# Reshaping a minibinder against a CheY-like receiver domain

The starting design is an 86-residue minibinder that rests its second and third helices against a CheY-like response regulator receiver domain from Desulfatibacillum.

Target sequence: MDMPEILIIDDEKEICTIFKMTLERAGYSVRAAQDGDEGIRLLKEKPVDLLIVDIIMPDKDGIETIVETRKNSPHVKIMAVSGGGRISSNEYLRMAKTLGANVTLEKPVTRDVLLSTVKELLG

Starting binder: MAKSRTGEPATKQDRRAIAELRRLIRDAEELLEEAKKTDDKEKVQRIGLKLHRQLVRIKRQSPYEEVDELIEELAKLLADIFEAIA

The two are predicted to dock like this:
Amino acid sequence: MDMPEILIIDDEKEICTIFKMTLERAGYSVRAAQDGDEGIRLLKEKPVDLLIVDIIMPDKDGIETIVETRKNSPHVKIMAVSGGGRISSNEYLRMAKTLGANVTLEKPVTRDVLLSTVKELLG
Amino acid sequence: MAKSRTGEPATKQDRRAIAELRRLIRDAEELLEEAKKTDDKEKVQRIGLKLHRQLVRIKRQSPYEEVDELIEELAKLLADIFEAIA
């Protein structure tokens, strides 16, 4: 009956736009924040079924965002995404999984992988 | 985005970042040992997150090859720390 609610936290506007469009076409209700503080505020304002969070953001610690979400909203599913920059994603994905992410993905995330992963998480 | 400088002399800022990262690595090594024997997992997690915030700050400020190498070492220690208290 209710549409699943997804929040995207990623400082890259193009990523937010592509993910939001892809997921809305698939029938999800999607909000996006490009600022981690805004993302945390949005999590507190309205129930979220799935958080998609970039764990390597220059201005906000995505690892800390996962920890805060697990503490404050323990039933929210968490997909952690890590950019494949010069610095290895492996250790960040390990941290995210250990600290409460339900799934971890390395960028770039294709539309098919995004959709199938979200479907698996939300059932 | 931009690659770290290589083959150039370290600036004063690069040397400060290197010294700070070496101290943070020593702190992380001590925290890992504490994580193996403490029952106060919340304290260890809190301190580990503070170390991670410093890692993120330094990464942004000092794109230099030796800085990147130390950041990778610290990230590995932090992953080990969080796994030890999981």
């Amino acid at each position: 009956m209710d549409m699943p609610e997804i929040l995207i936290i990623d400082d890259e506007k193009e990523i937010c736009t592509i993910f939001k469009m892809t997921l809305e076409r698939a029938g999800y209700s999607v909000r996006a924040a490009q600022d981690g503080d805004e993302g945390i505020r949005l999590l507190k304002e309205k129930p979220v079924d799935l958080l998609i969070v970039d764990i390597i953001m220059p201005d906000k610690d995505g690892i800390e965002t996962i920890v805060e979400t697990r503490k404050n909203s323990p039933h929210v599913k968490i997909m952690a995404v890590s950019g494949g920059g010069r610095i290895s994603s492996n250790e960040y994905l390990r941290m995210a999984k250990t600290l409460g992410a339900n799934v971890t993905l390395e960028k770039p995330v294709t539309r098919d992988v995004l959709l199938s992963t979200v479907k698996e998480l939300l059932g | 985005m931009a690659k770290s400088r290589t083959g150039e002399p370290a600036t004063k800022q690069d040397r400060r970042a290197i010294a700070e990262l070496r101290r943070l690595i020593r702190d992380a090594e001590e925290l890992l040992e504490e994580a193996k024997k403490t029952d106060d997992k919340e304290k260890v997690q809190r301190i580990g997150l503070k170390l991670h915030r410093q890692l993120v700050r330094i990464k942004r400020q000092s794109p230099y090859e030796e800085v990147d190498e130390l950041i990778e070492e610290l990230a590995k220690l932090l992953a080990d720390i969080f796994e030890a208290i999981a």

On the binder's helix 2, L49 meets target V67, H52 hydrogen-bonds to target D61, and R53 pairs with target E64. On helix 3, D68 forms a salt bridge with target R86, D80 and E83 both pair with target R94, and F82 covers target M95 and L99.

All structures and outcomes here come from computation, with no affinity measured. Each step applies one or more substitutions to the baseline, the best binder so far.

## 1. What do L55→N, R60→K, F82→Y and E83→Y do?

Predicted binding is much weaker, so the baseline stands. Y82 keeps the contacts with target M95 and L99, but uncharged Y83 gives up the salt bridge to target R94, a plausible cost. On helix 2, positions 55 and 60 only graze the target before and after.

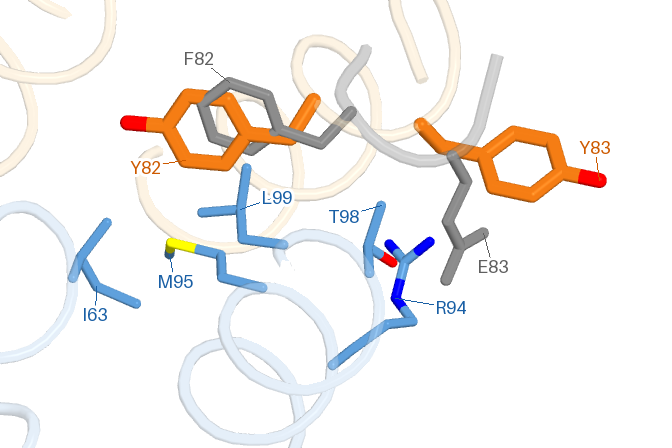
F82→Y and E83→Y near target R94, M95, T98 and L99, with old side chains gray, new ones orange and target residues blue. Dashes in these pictures mark polar contacts in a single prediction; the description keeps to bonds found in a majority of the models.

## 2. How does K59→R fare?

Predicted binding is about the same, and K59 stays. Where this helix 2 lysine just brushes target I56, arginine lies against target I56 and I87. Binder S4 loses its hydrogen bond to target R86, which may offset the gain.

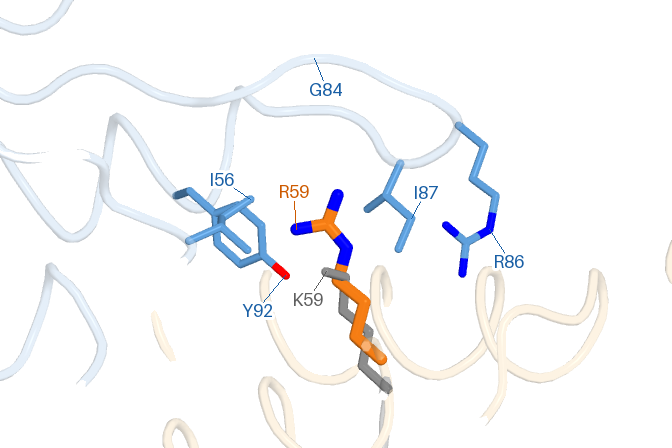
K59→R beside target I56, R86, I87 and Y92.

## 3. What about K59→Q?

Predicted binding is stronger, and Q59 enters the baseline. Glutamine contacts target I87, hydrogen-bonds to target Y92 and makes a backbone hydrogen bond with target R86, none of which lysine does. Its neutral amide can both donate and accept hydrogen bonds, which may suit this partly polar site. Binder L49 and V56 also gain contacts.

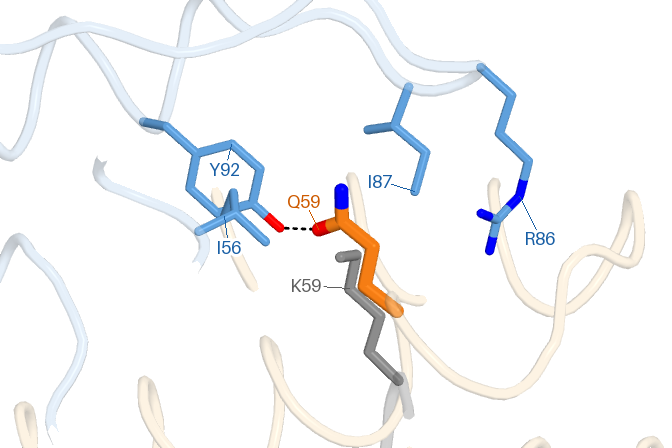
K59→Q among target I56, R86, I87 and Y92.

## 4. What comes of M1→N, D27→E, R60→F and P63→N?

Together they strengthen predicted binding, and all are kept. Position 60 trades the salt bridge it makes with target D11 in the baseline for a ring lying across target I56, M57 and P58, a nonpolar patch that plausibly welcomes phenylalanine. In the following loop, N63 sits more fully against target R86 than proline does. Positions 1 and 27 make no lasting contact, though no substitution can be credited alone.

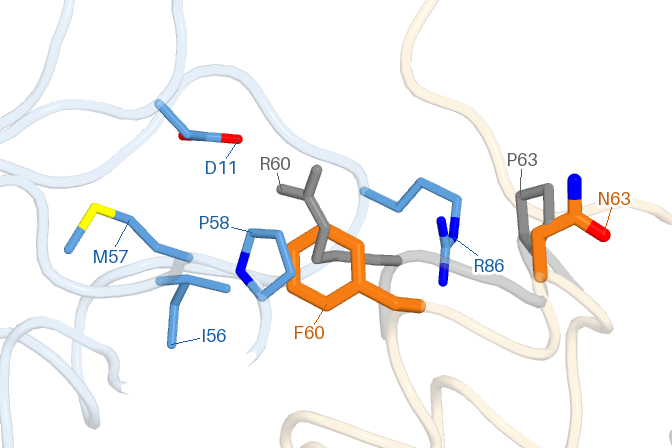
R60→F and P63→N with target D11, I56, M57, P58 and R86.

## 5. Do A2→V, Q59→S, N63→G and F82→Y change anything?

They leave predicted binding far weaker and are dropped. The shorter S59 keeps the backbone bond with target R86 but no longer reaches target I87 or Y92. V2 and G63 only skim R86, while Y82 retains phenylalanine's partners. A looser hold on the target's R86 loop may be responsible.

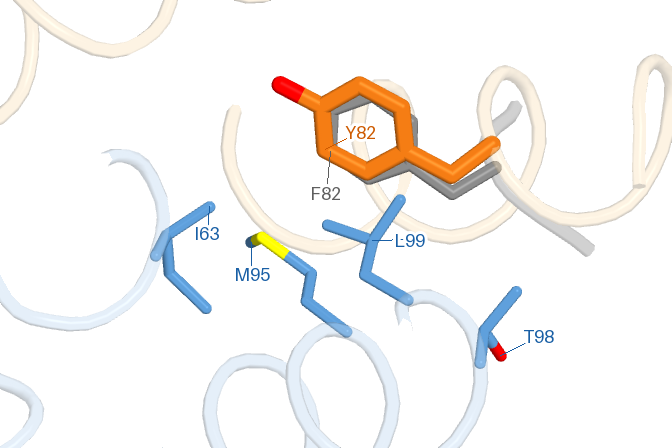
F82→Y near target I63, M95, T98 and L99.

## 6. What happens with L49→F, E72→P, K76→N and F82→E?

Predicted binding weakens sharply, and the baseline holds. F49 adds contacts with target I63 and E64, and N76 hydrogen-bonds to target R94. However, E82 brings charge to a hydrophobic patch, and both it and binder L78 lose target M95. P72 gives up a hydrogen bond to the target's S88 backbone and may distort helix 3.

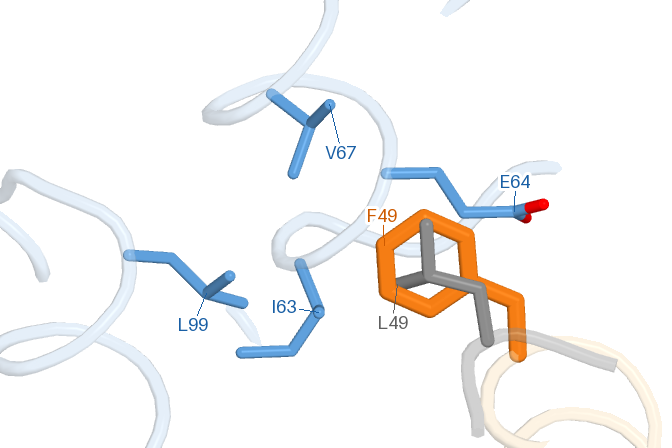
L49→F beside target I63, E64, V67 and L99.

## 7. How do L55→Y, N63→T, E72→L and A79→M fare?

The result is much weaker predicted binding, so none is kept. Y55 and T63 retain their partners, while L72 leaves target I87 and S88 for E91. M79 reaches target M95, but its binder neighbors A75 and L78 lose contacts, suggesting that the extra bulk displaces helix 3.

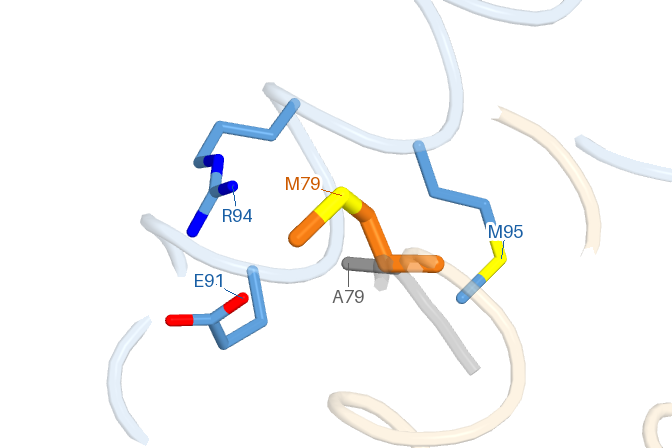
A79→M facing target E91, R94 and M95.

## 8. What follows from A2→F, L49→F, D80→S and F82→L?

Binding is predicted to be far weaker, and the set is discarded. F2 loses touch with target G85 and R86, and S80 cannot keep the salt bridge to target R94. F49 broadens its contacts and L82 still meets target M95 and L99, so the losses at positions 2 and 80 are the more visible suspects.

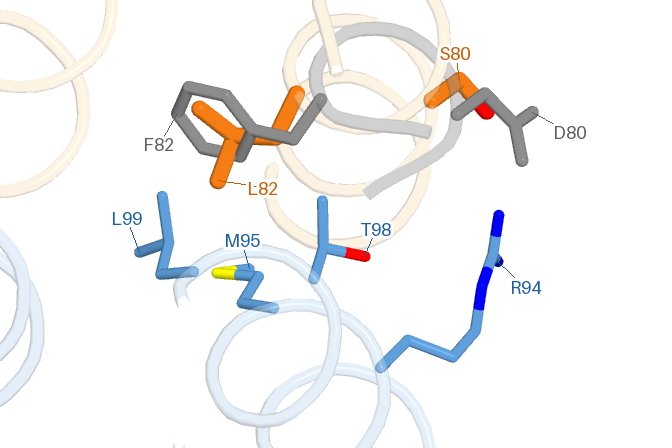
F82→L and D80→S with target R94, M95, T98 and L99.

## 9. What do A79→L and F82→M do together?

They greatly weaken predicted binding, leaving the baseline as it is. L79 adds contacts with target E91 and M95, but M82 loses target L99. Binder L78 also parts from M95, and binder D80 loses its salt bridge to target R94. As in step 7, a larger residue at 79 seems to crowd out its neighbors.

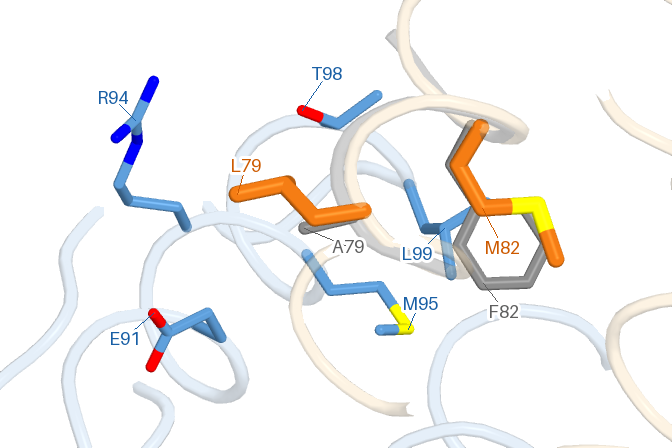
A79→L and F82→M against target E91, R94, M95 and L99.

## 10. Does A2→R make a difference?

Predicted binding hardly moves, and A2 remains. Near the binder's N-terminus, alanine nestles against target G85 and R86, whereas arginine only brushes that loop. The alanine's contacts therefore look dispensable.

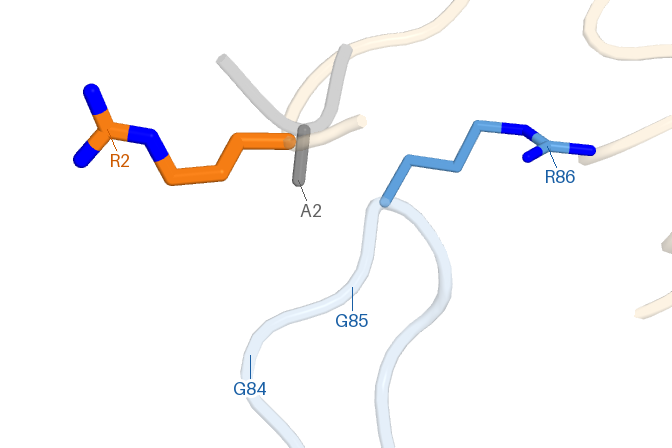
A2→R near target G84, G85 and R86.

## 11. What is the effect of R53→K?

Predicted binding holds level, so R53 stays. Lysine preserves the salt bridge to target E64 and adds a hydrogen bond to the backbone of target D59. Either positive side chain appears to serve this acidic patch.

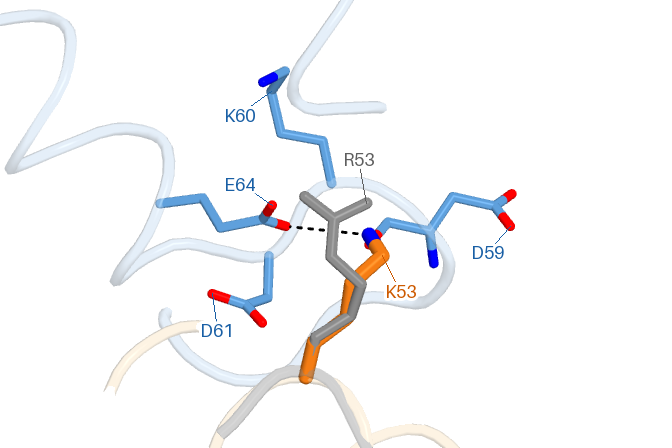
R53→K with target D59, K60, D61 and E64.

## 12. And K3→Q?

There is little change in predicted binding, and the substitution is not adopted. This loop lysine grazes target R86, while glutamine makes no persistent contact, so little seems to be at stake.

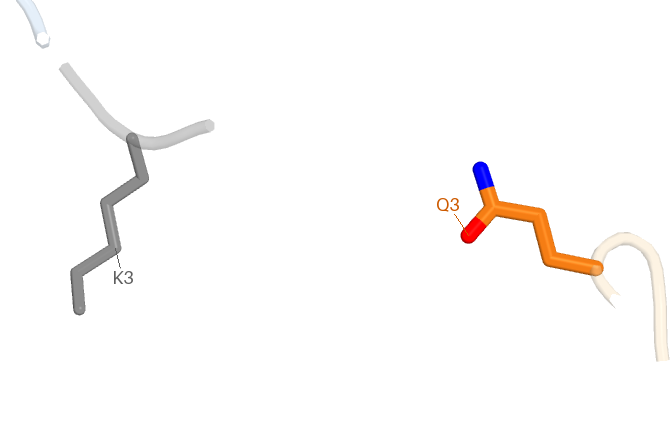
K3→Q, with the old binder overlaid on the new pose and no target residue near enough to draw.

## 13. What happens with H52→F and E72→Q?

Predicted binding becomes stronger, and both join the baseline. Histidine hydrogen-bonds to target D61 and touches I63; phenylalanine gives up that bond and settles among target I55, D61, I63, Y92 and M95. Q72 loses the hydrogen bond to target S88 and only skims that loop. Better filling of the largely hydrophobic pocket at 52 is the likelier explanation, though neither substitution is tested alone.

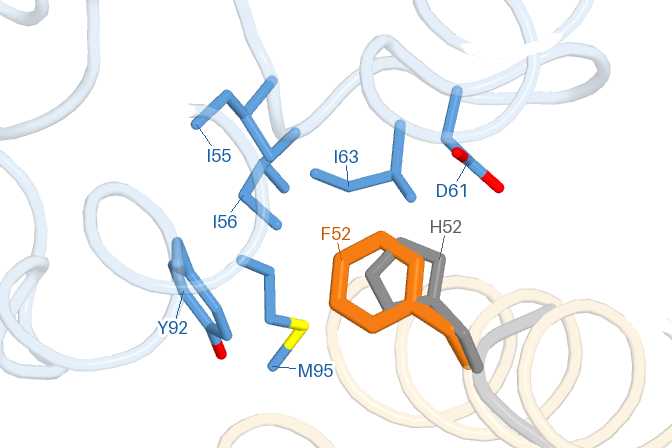
H52→F among target I55, D61, I63, Y92 and M95.

## 14. How do S4→Y, P9→F, K50→R and R53→K fare?

Predicted binding is essentially unchanged, as is the baseline. Position 4 still only brushes target R86, and positions 9 and 50 stay clear of the interface. K53 keeps the salt bridge to target E64, as in step 11.

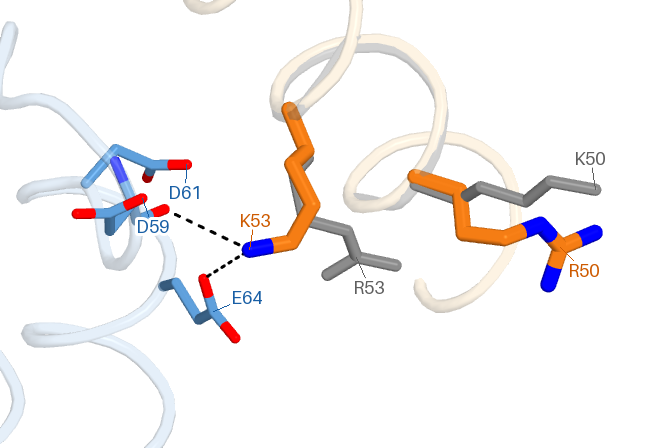
R53→K and K50→R with target D59, D61 and E64.

## 15. What comes of F52→Y, R53→L, L55→F and K76→E?

Much weaker predicted binding follows, and all are dropped. Y52 hydrogen-bonds to target D61 but loses target I55, while F55 stays against target Y92. L53 removes the salt bridge to target E64, and E76 puts a negative charge beside target E91. Poorer charge matching probably contributes, along with contacts lost by binder V56, Q59 and N63.

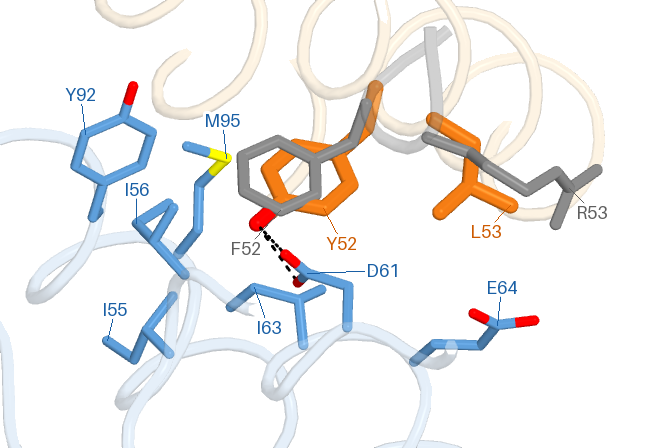
F52→Y and R53→L near target I55, D61, E64 and Y92.

## 16. What about F52→Y with D80→W?

Predicted binding is weaker, so neither is kept. Tyrosine again exchanges contact with target I55 for a hydrogen bond to target D61. W80 merely grazes target R94, where aspartate forms a salt bridge. Either change could account for the decline.

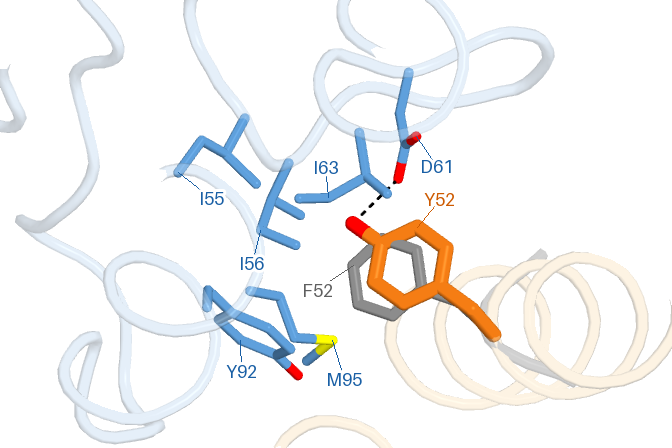
F52→Y among target I55, D61, I63, Y92 and M95.

## 17. Do F60→L and D68→E change anything?

Predicted binding stays comparable, and the baseline is retained. L60 covers target I56 and P58 but loses M57, while E68 preserves the salt bridge to target R86. Each keeps its position's chemical character, which may be enough.

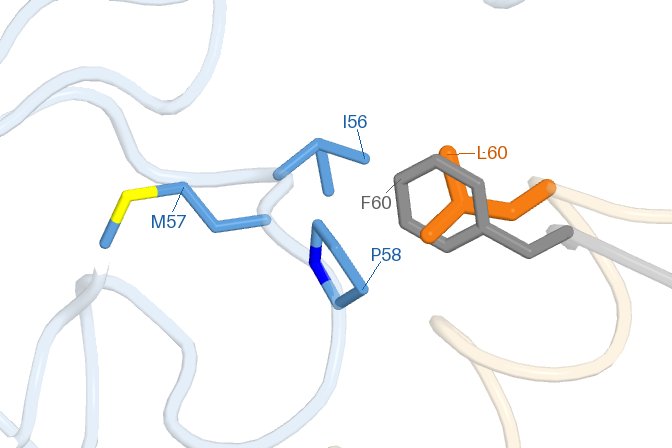
F60→L beside target I56, M57 and P58.

## 18. What does Q59→R do?

It leaves predicted binding about the same, so Q59 stays. Arginine keeps the target I87 contact and the backbone bond with target R86. It gains target I56, but loses the hydrogen bond to target Y92 and brings positive charge near R86. Arginine thus ties with lysine in step 2 and with glutamine here, although glutamine beats lysine; the contacts do not fully explain this.

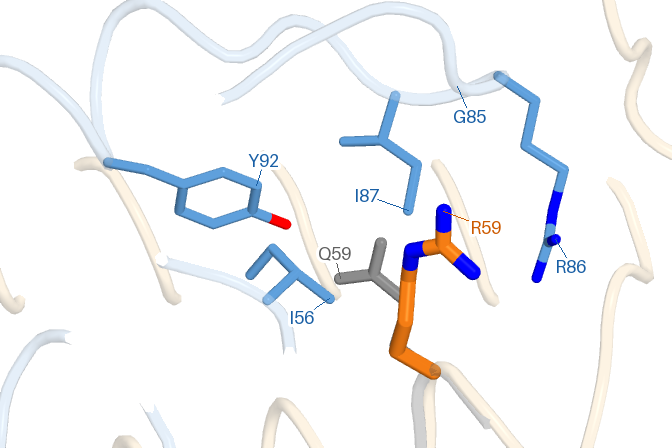
Q59→R with target I56, R86, I87 and Y92.

## The resulting design

The best design comes from step 13, with far stronger predicted binding than the start and a confidently modelled interface. It carries M1→N, D27→E, H52→F, K59→Q, R60→F, P63→N and E72→Q.

Final binder: NAKSRTGEPATKQDRRAIAELRRLIREAEELLEEAKKTDDKEKVQRIGLKLFRQLVRIQFQSNYEEVDELIQELAKLLADIFEAIA

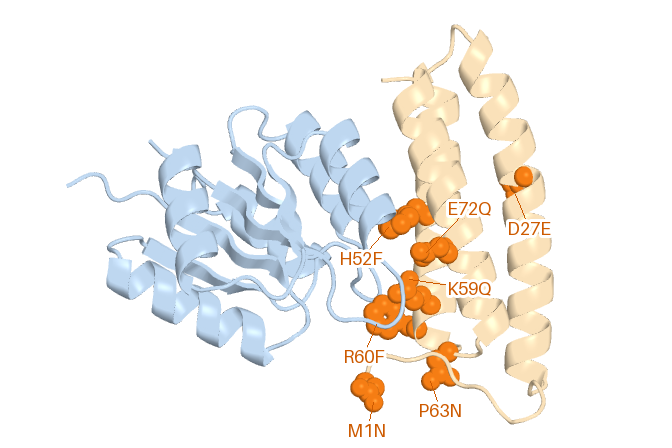
The final complex, with the target pale blue, the binder pale orange and side chains that differ from the start as orange spheres.

## What this target wants from a binder

On binder helix 2, the predictions favor hydrophobic side chains: phenylalanine at 52 for the pocket lined by target I55, I63, Y92 and M95, and phenylalanine or leucine at 60 over target I56 and P58. Position 53 suits arginine or lysine opposite target E64.

Around the target's R86 loop, they favor glutamine at binder position 59, the only substitution to help on its own, although arginine matches it in the final background. Either acidic residue serves at 68.

On helix 3, they favor a small alanine at 79, acids at 80 and 83 for target R94, and L78 and F82 against target M95. Every design that breaks a salt bridge to R94, enlarges A79 or replaces F82 has weaker predicted binding, though always with several substitutions at once. With the same caution, the predictions argue against tyrosine at 52, proline within helix 3, and an acid at 76 facing target E91.